Q: What is the target?

A: It is an archaeal glycosylation protein B peripheral domain-containing protein from Methanoregulaceae, possibly just one domain of it. The site is mostly a surface of strands, with neighboring loops.

Q: Here is the target sequence: MDNLSDVKIFERVKGAQIRGEGTIELVLVTNQGRTFSYRQESRDGMFVVPYSTVQNPYPVRAEGPYRIAGTSLSYEVSEEDVREGRQVTAG

And here is the starting nanobody: QVQLQESGGGLVQAGGSLRLSCAVSGSDFSILLVGWYRQAPGKQREFVASITGFGRTRYRDSVKGRFTISRDNAKNTVYLQMNSLKPEDTAVYYCNAQESITSPGAEGDEYWGQGTQVTVSS

Predicted starting complex, target first:
């Protein structure tokens, strides 16, 4: 039941807050090497994102920072940022 | 139904260049992460390069500076410009497309082309 446990953990996190407009994107890689992207449209000038960019204990990891499409803005998000709902600023 | 059509492979001298194309049909091209993988005889298929719907690129370290991936949204096509080719780049090159996700834990569909042979002679 490992997959169900992982889903429950994501459902409990607040999500890291990133102020901005448009679409935010993160490249993810599975433990099997498959590459895909996660994307989210802003709502009321804000993104609330569920993945950290430094280390994920789950079957996916981030390959680089979040990036807002059409900009050079990028955001590194810690596990604590996600768990505690912290607002993250661009690096 | 997404379909991927590769072209542009062939035989080239070491130090030469080739441009591979991957034409994509049957899906919203803007949400696809498109990439190139390669497989030489007796070796595992390996990642070469990828580009997201918004133009973010990623490269295998051994091809950085020599290969450039790009996309043309008007033509629904992804290109791999391969410069300074080496015999070690000889392989079948496969186009791959992966749908983006918008919900944690979701899986998008994955698609593969049939491959195009690249042969670099010394």
């Amino acid at each position: 039941m490992d997959n169900l446990s992982d889903v429950k953990i994501f459902e409990r996190v607040k999500g890291a807050q990133i102020r901005g407009e448009g679409t935010i994107e993160l490249v993810l890689v599975t433990n099997q090497g498959r590459t895909f992207s996660y994307r989210q449209e802003s709502r009321d000038g804000m993104f609330v994102v569920p993945y950290s960019t430094v280390q994920n204990p789950y079957p996916v990891r981030a390959e680089g920072p979040y990036r807002i499409a059409g900009t050079s803005l990028s955001y590194e998000v810690s596990e604590e940022d996600v768990r505690e709902g912290r607002q993250v600023t661009a690096g | 139904q997404v379909q991927l059509q590769e072209s542009g492979g062939g035989l080239v001298q070491a130090g030469g260049s080739l441009r591979l194309s991957c034409a994509v049909s049957g899906s919203d091209f803007s949400i696809l992460l498109v990439g190139w993988y390669r497989q030489a005889p007796g070796k595992q298929r390996e990642f070469v390069a990828s580009i997201t719907g918004f133009g973010r690129t990623r490269y295998r370290d051994s091809v950085k500076g020599r290969f450039t991936i790009s996309r043309d949204n008007a033509k629904n096509t992804v290109y791999l410009q391969m410069n300074s080719l080496k015999p070690e780049d000889t392989a079948v090159y496969y186009c791959n497309a992966q749908e983006s996700i918008t919900s944690p834990g979701a899986e998008g569909d994955e698609y593969w082309g049939q491959g195009t042979q690249v042969t670099v002679s010394s």

How should I read the comparisons?

A: All structures and binding effects here are computed, not measured. Numbering runs sequentially along each chain, with no antibody scheme. Replaced residues belong to the binder, and their partners belong to the target. Each mutant is built from and compared with the incumbent, the best design so far.

Q: Take L to V at position 33 and R to L at position 56. L33 in CDR1 rests on T35 and F36, while R56 in CDR2 lies against V27 and hydrogen bonds to the P65 backbone.

A: Predicted affinity is lower, and no reliable pose emerges. Leucine cannot make that hydrogen bond and valine has less reach, so either could be responsible.

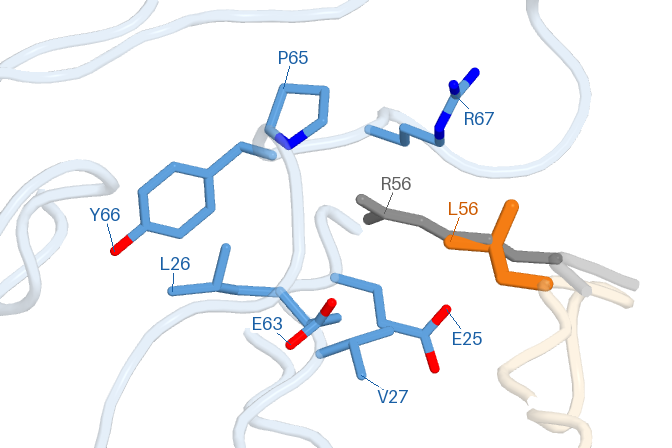
R to L at position 56 near target V27, P65 and R67, with the old side chain gray, the new one orange and target residues blue. Each close-up shows one of several predicted models, with close polar atoms joined by dashes; a bond that most other predictions lack is treated as absent in the text.

Q: What about T to Y at position 52 with R to K at position 58? In CDR2, T52 hydrogen bonds to E25, while R58 hydrogen bonds to T35 and touches E63.

A: Predicted binding is much weaker, and the placement is uncertain. Lysine keeps the charge, whereas tyrosine may be too long to put its hydroxyl where threonine does.

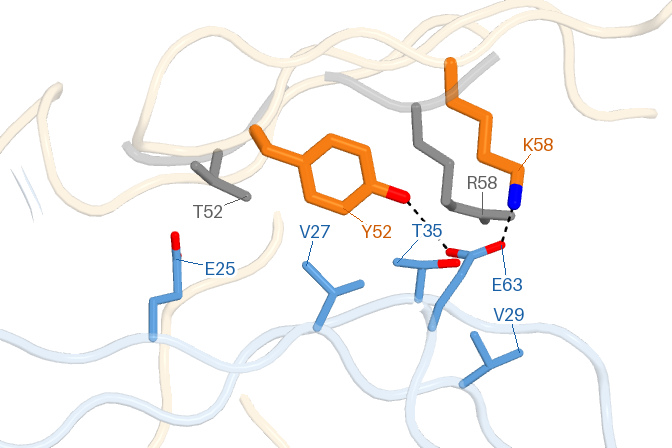
T to Y at position 52 and R to K at position 58, with target E25, T35 and E63.

Q: And F to V at position 54 with T to E at position 102? F54 in CDR2 covers T23, E25, R39 and A69; T102 in CDR3 grazes Y38 and R39.

A: The pair is predicted to be harmless, but the incumbent stays. V54 keeps only E25 and A69, while E102 and the backbone of binder S30 engage R39. These gains may offset the lost ring.

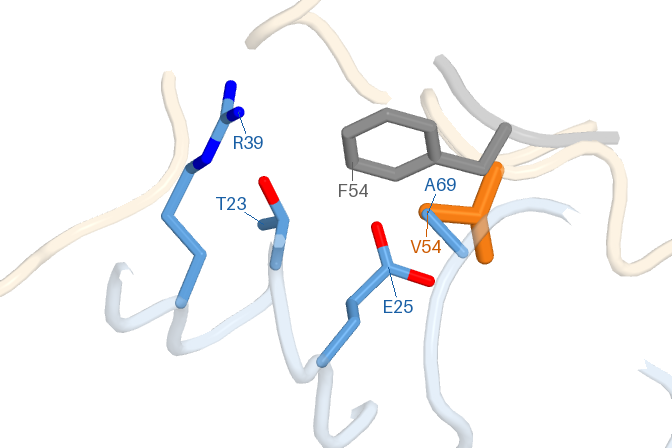
F to V at position 54, with target T23, E25, R39 and A69.

Q: Next comes T to L at position 52 with S to H at position 100. T52 hydrogen bonds to E25, and S100 in CDR3 to R39.

A: This is expected to reduce affinity sharply, with no dependable pose. Both replacements trade a small hydroxyl group for bulk, which may disrupt close polar contacts.

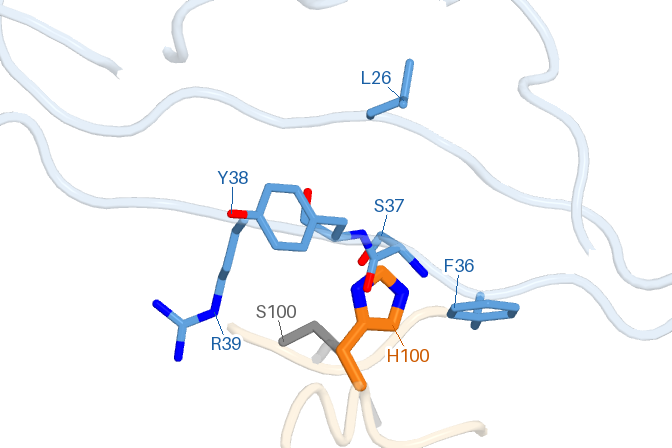
S to H at position 100, laid onto the incumbent's pose near target S37, Y38 and R39.

Q: How about L to I at position 33 and T to K at position 102? L33 meets T35 and F36, and T102 brushes Y38 and R39.

A: The mutant is predicted to be harmful, and its contacts are unresolved. Isoleucine's branching may fit less well, or lysine may repel R39.

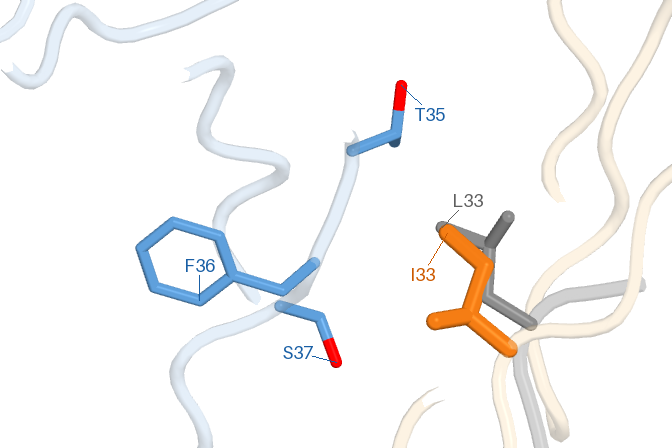
L to I at position 33, with target T35, F36 and S37.

Q: Consider R to I at position 58 and S to M at position 103. R58 contacts T35 and E63, while S103 in CDR3 hardly reaches Y38.

A: Predicted affinity is about the same, so neither is kept. I58 lies against V27 and E63, and M103 stays peripheral. Binder framework residues Y37 and F47 pick up T35, perhaps compensating for arginine's lost hydrogen bond.

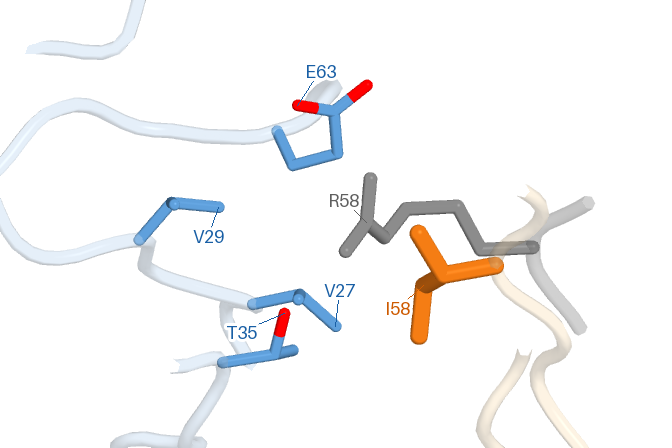
R to I at position 58, with target V27, T35 and E63.

Q: What of R to K at position 56 and S to E at position 103? R56 contacts V27 and the P65 backbone; S103 skims Y38.

A: Predicted binding is far weaker, without a trustworthy pose. Charge alone may not suffice at 56, since lysine lacks arginine's broad hydrogen-bonding tip, though E103 could also contribute.

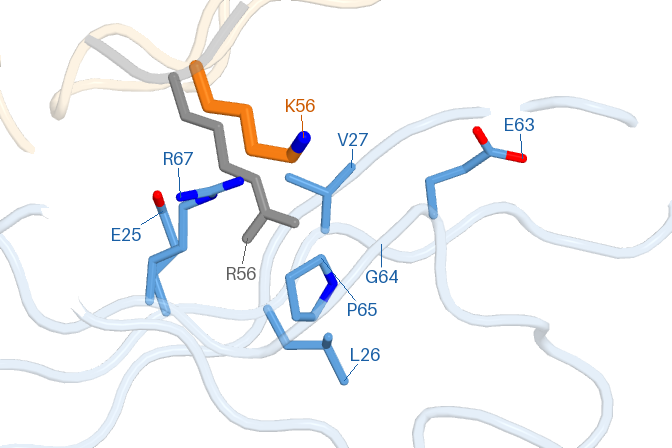
R to K at position 56, with target V27, P65 and R67.

Q: Now take L to F at position 33, which rests on T35 and F36, and S to G at position 103, at the edge of Y38.

A: Predicted affinity is much lower, and the binder has no clear placement. The ring may crowd the strand, or glycine may loosen CDR3.

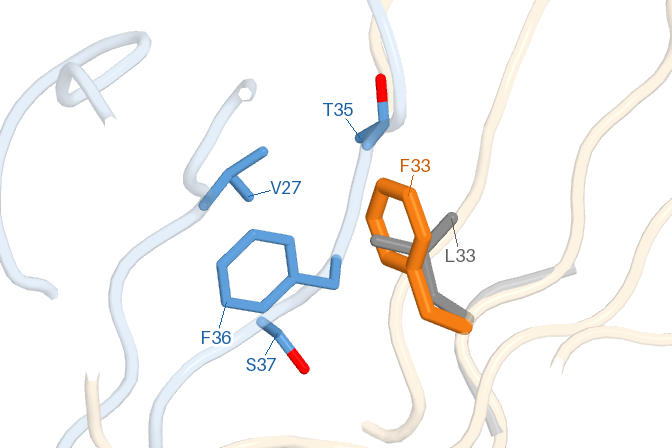
L to F at position 33, laid onto the incumbent's pose beside target T35 and F36.

Q: And I to W at position 31 with T to N at position 52? I31 in CDR1 leans on R39, and T52 bonds to E25.

A: They are predicted to be very harmful, leaving the pose uncertain. Tryptophan may be too large, and asparagine, though polar, may miss threonine's geometry.

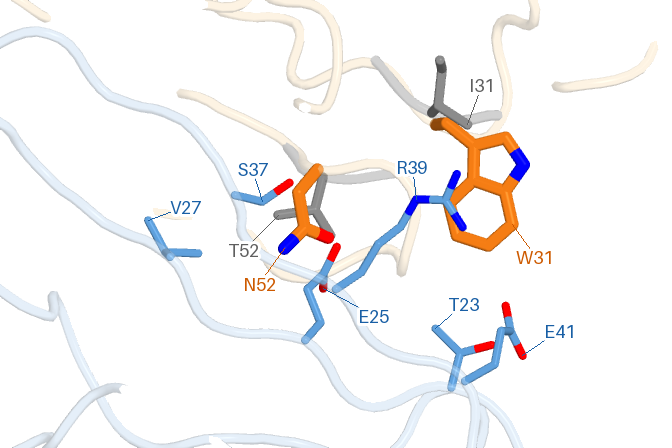
I to W at position 31 and T to N at position 52, laid onto the incumbent's pose near target E25 and R39.

Q: What about R to M at position 58 and Q to L at position 98? R58 meets T35 and E63; Q98 in CDR3 hydrogen bonds to R34 and touches F36.

A: The pair is expected to reduce affinity. Both lose hydrogen-bonding groups, but with no reliable pose the cause remains unclear.

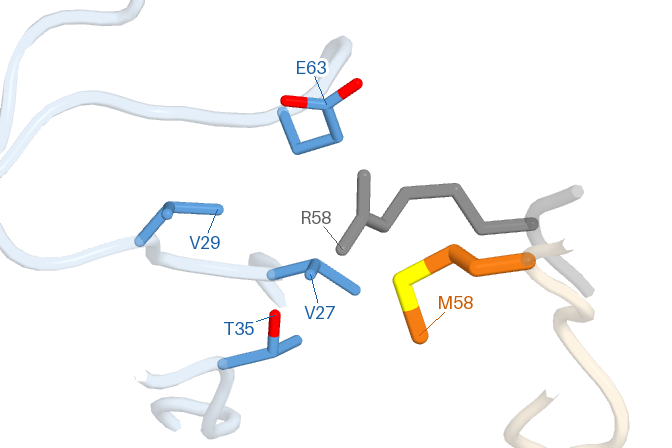
R to M at position 58, with target V27, T35 and E63.

Q: Consider R to W at position 56 with P to L at position 104. R56 contacts V27 and P65, and P104 in CDR3 sits against P50.

A: Predicted binding is much weaker, with no settled pose. Tryptophan may not reproduce arginine's backbone bond, and removing proline may relax a useful loop shape.

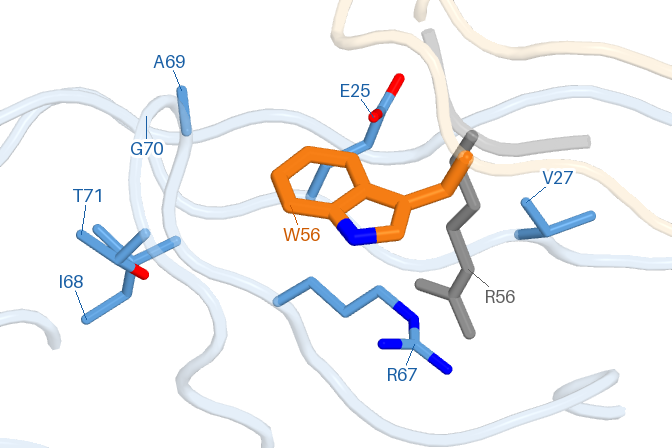
R to W at position 56, with target E25, V27 and R67.

Q: How about F to Y at position 54 and Q to V at position 98? F54 covers T23, E25, R39 and A69, while Q98 contacts R34 and F36.

A: Predicted affinity is higher, and this mutant becomes the incumbent. Y54 keeps T23, E25 and A69, and V98 keeps F36 without the bond to R34. Binder Y37 gains a hydrogen bond to the T35 backbone. Compact valine may let the strand settle closer, but neither replacement can be credited alone.

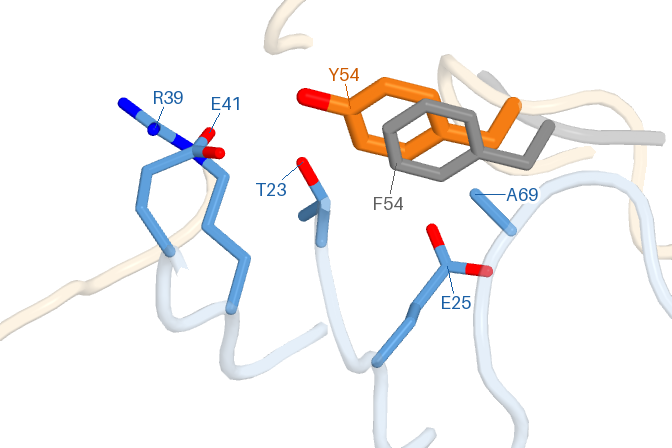
F to Y at position 54, with target T23, E25, R39 and A69.

Q: On that background, what about L to I at position 33 and A to L at position 106? L33 meets T35 and F36; A106 in CDR3 grazes F36.

A: Predicted binding is weaker. I33 shifts to F36 and S37, and L106 remains marginal. Binder E107 gains a salt bridge to R34 and touches F36, but binder Y37 loses its bond to T35. Losing hold of T35 may outweigh the gains.

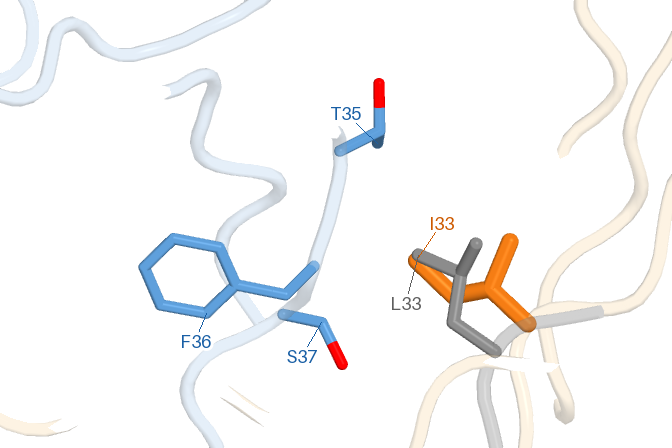
L to I at position 33, with target T35, F36 and S37.

Q: Take G to R at position 53 and R to E at position 56. G53 in CDR2 barely reaches E25. R56 contacts V27 and P65, close to the like-charged R67.

A: This is expected to reduce affinity greatly, and the pose is unresolved. Although the charges look complementary, glutamate cannot donate the backbone hydrogen bond, and position 53 may lack room for arginine.

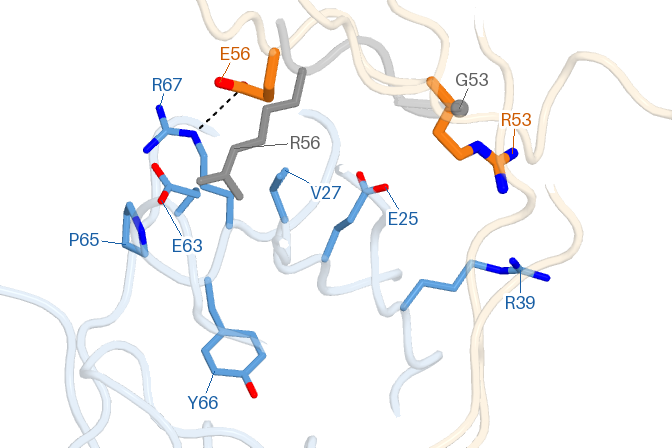
G to R at position 53 and R to E at position 56, with target E25, P65 and R67.

Q: And T to Y at position 102 with E to Y at position 110? In this incumbent's CDR3, T102 lies against R39 and E110 forms a salt bridge with R34.

A: Predicted affinity is far lower, with no convincing pose. Losing the salt bridge is a plausible cause, as is crowding near R39.

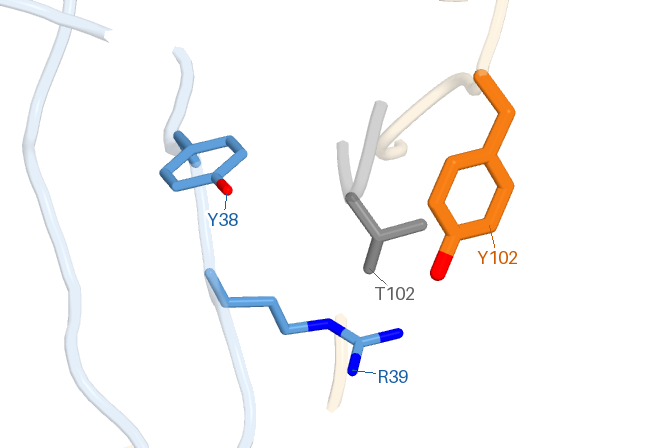
T to Y at position 102, laid onto the incumbent's pose beside target Y38 and R39.

Q: What of R to Q at position 58 and G to F at position 105? R58 bonds to T35 and forms a salt bridge with E63. In CDR3, the G105 backbone hydrogen bonds to Y51.

A: The pair is expected to enhance affinity, and both are carried forward. Q58 rests on V27, and F105 reaches F10 on a helix. Binder Y37 and W112 now touch R34, and binder S100 adds a backbone hydrogen bond to R39. The aromatic contact and closer fit may together outweigh the lost polar bonds.

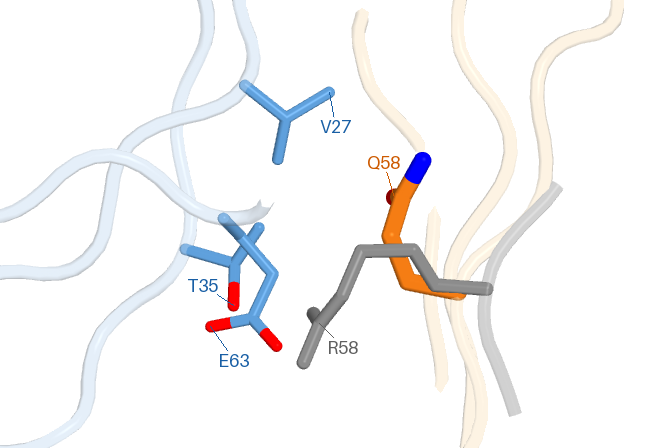
R to Q at position 58, with target V27, T35 and E63.

Q: Now consider L to M at position 33, against T35 and F36, and E to R at position 107, a CDR3 residue with no lasting contact.

A: The mutant is predicted to be strongly harmful, and its placement is doubtful. Flexible methionine may fit less snugly, or R107 may repel target R34.

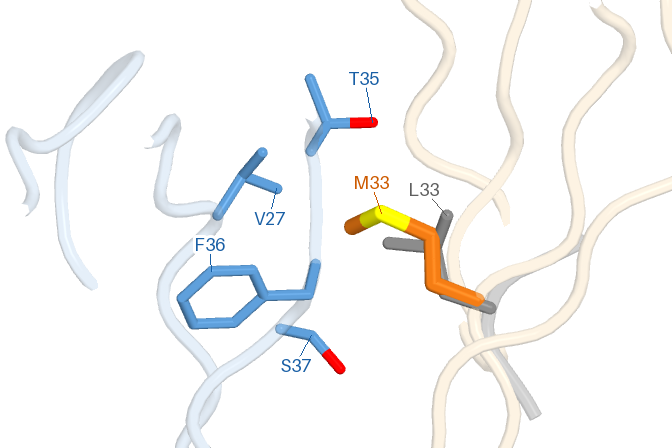
L to M at position 33, with target T35, F36 and S37.

Q: What about R to L at position 56 and Q to R at position 58? R56 now lies against E25, V27 and R67 and bonds to P65; Q58 touches V27.

A: Predicted binding is much weaker. L56 keeps only R67, while R58 regains its salt bridge with E63. Binder Y37 and W112 leave R34, and binder S100 loses its backbone bond to R39. The salt bridge apparently cannot repay these losses.

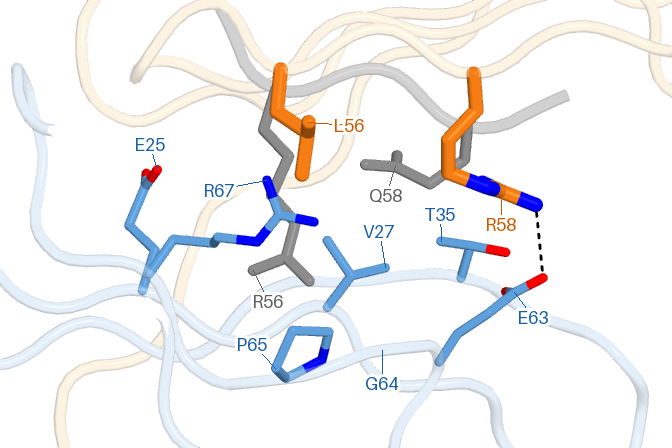
R to L at position 56 and Q to R at position 58, with target V27, E63, P65 and R67.

Q: Which design is best overall?

A: It is the incumbent carrying Y54, Q58, V98 and F105. Its predicted binding is far stronger than the starting design's, with moderate confidence in the interface. Its sequence is: QVQLQESGGGLVQAGGSLRLSCAVSGSDFSILLVGWYRQAPGKQREFVASITGYGRTQYRDSVKGRFTISRDNAKNTVYLQMNSLKPEDTAVYYCNAVESITSPFAEGDEYWGQGTQVTVSS

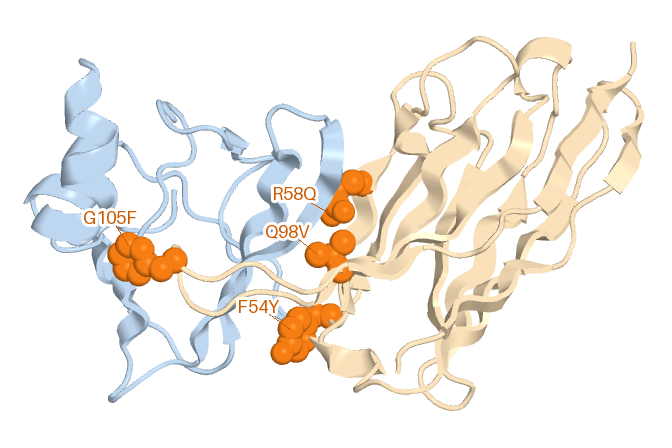
The whole final complex, with the target pale blue, the binder pale orange and side chains that differ from the start as orange spheres.

Q: So what does this target want from a binder?

A: The predictions favor a CDR3 that runs along the target's strand, with I101 pairing backbone to backbone with S37 and R39, and a small hydroxyl at 100 bonding to R39. They favor leucine at 33 against T35 and F36, threonine at 52 for E25, arginine at 56 for the P65 backbone, and an acid at 110 for R34. Framework Y37 and W112 also support R34.

Tyrosine at 54 with compact valine at 98 is favored, as is neutral glutamine at 58 with phenylalanine at 105 reaching F10. Because replacements come in pairs, individual roles remain inferences. Still, every mutant altering 33, 52 or 56 has lower predicted affinity, so the predictions argue against even conservative changes there, and against adding bulk or opposite charge at the cost of an existing close fit.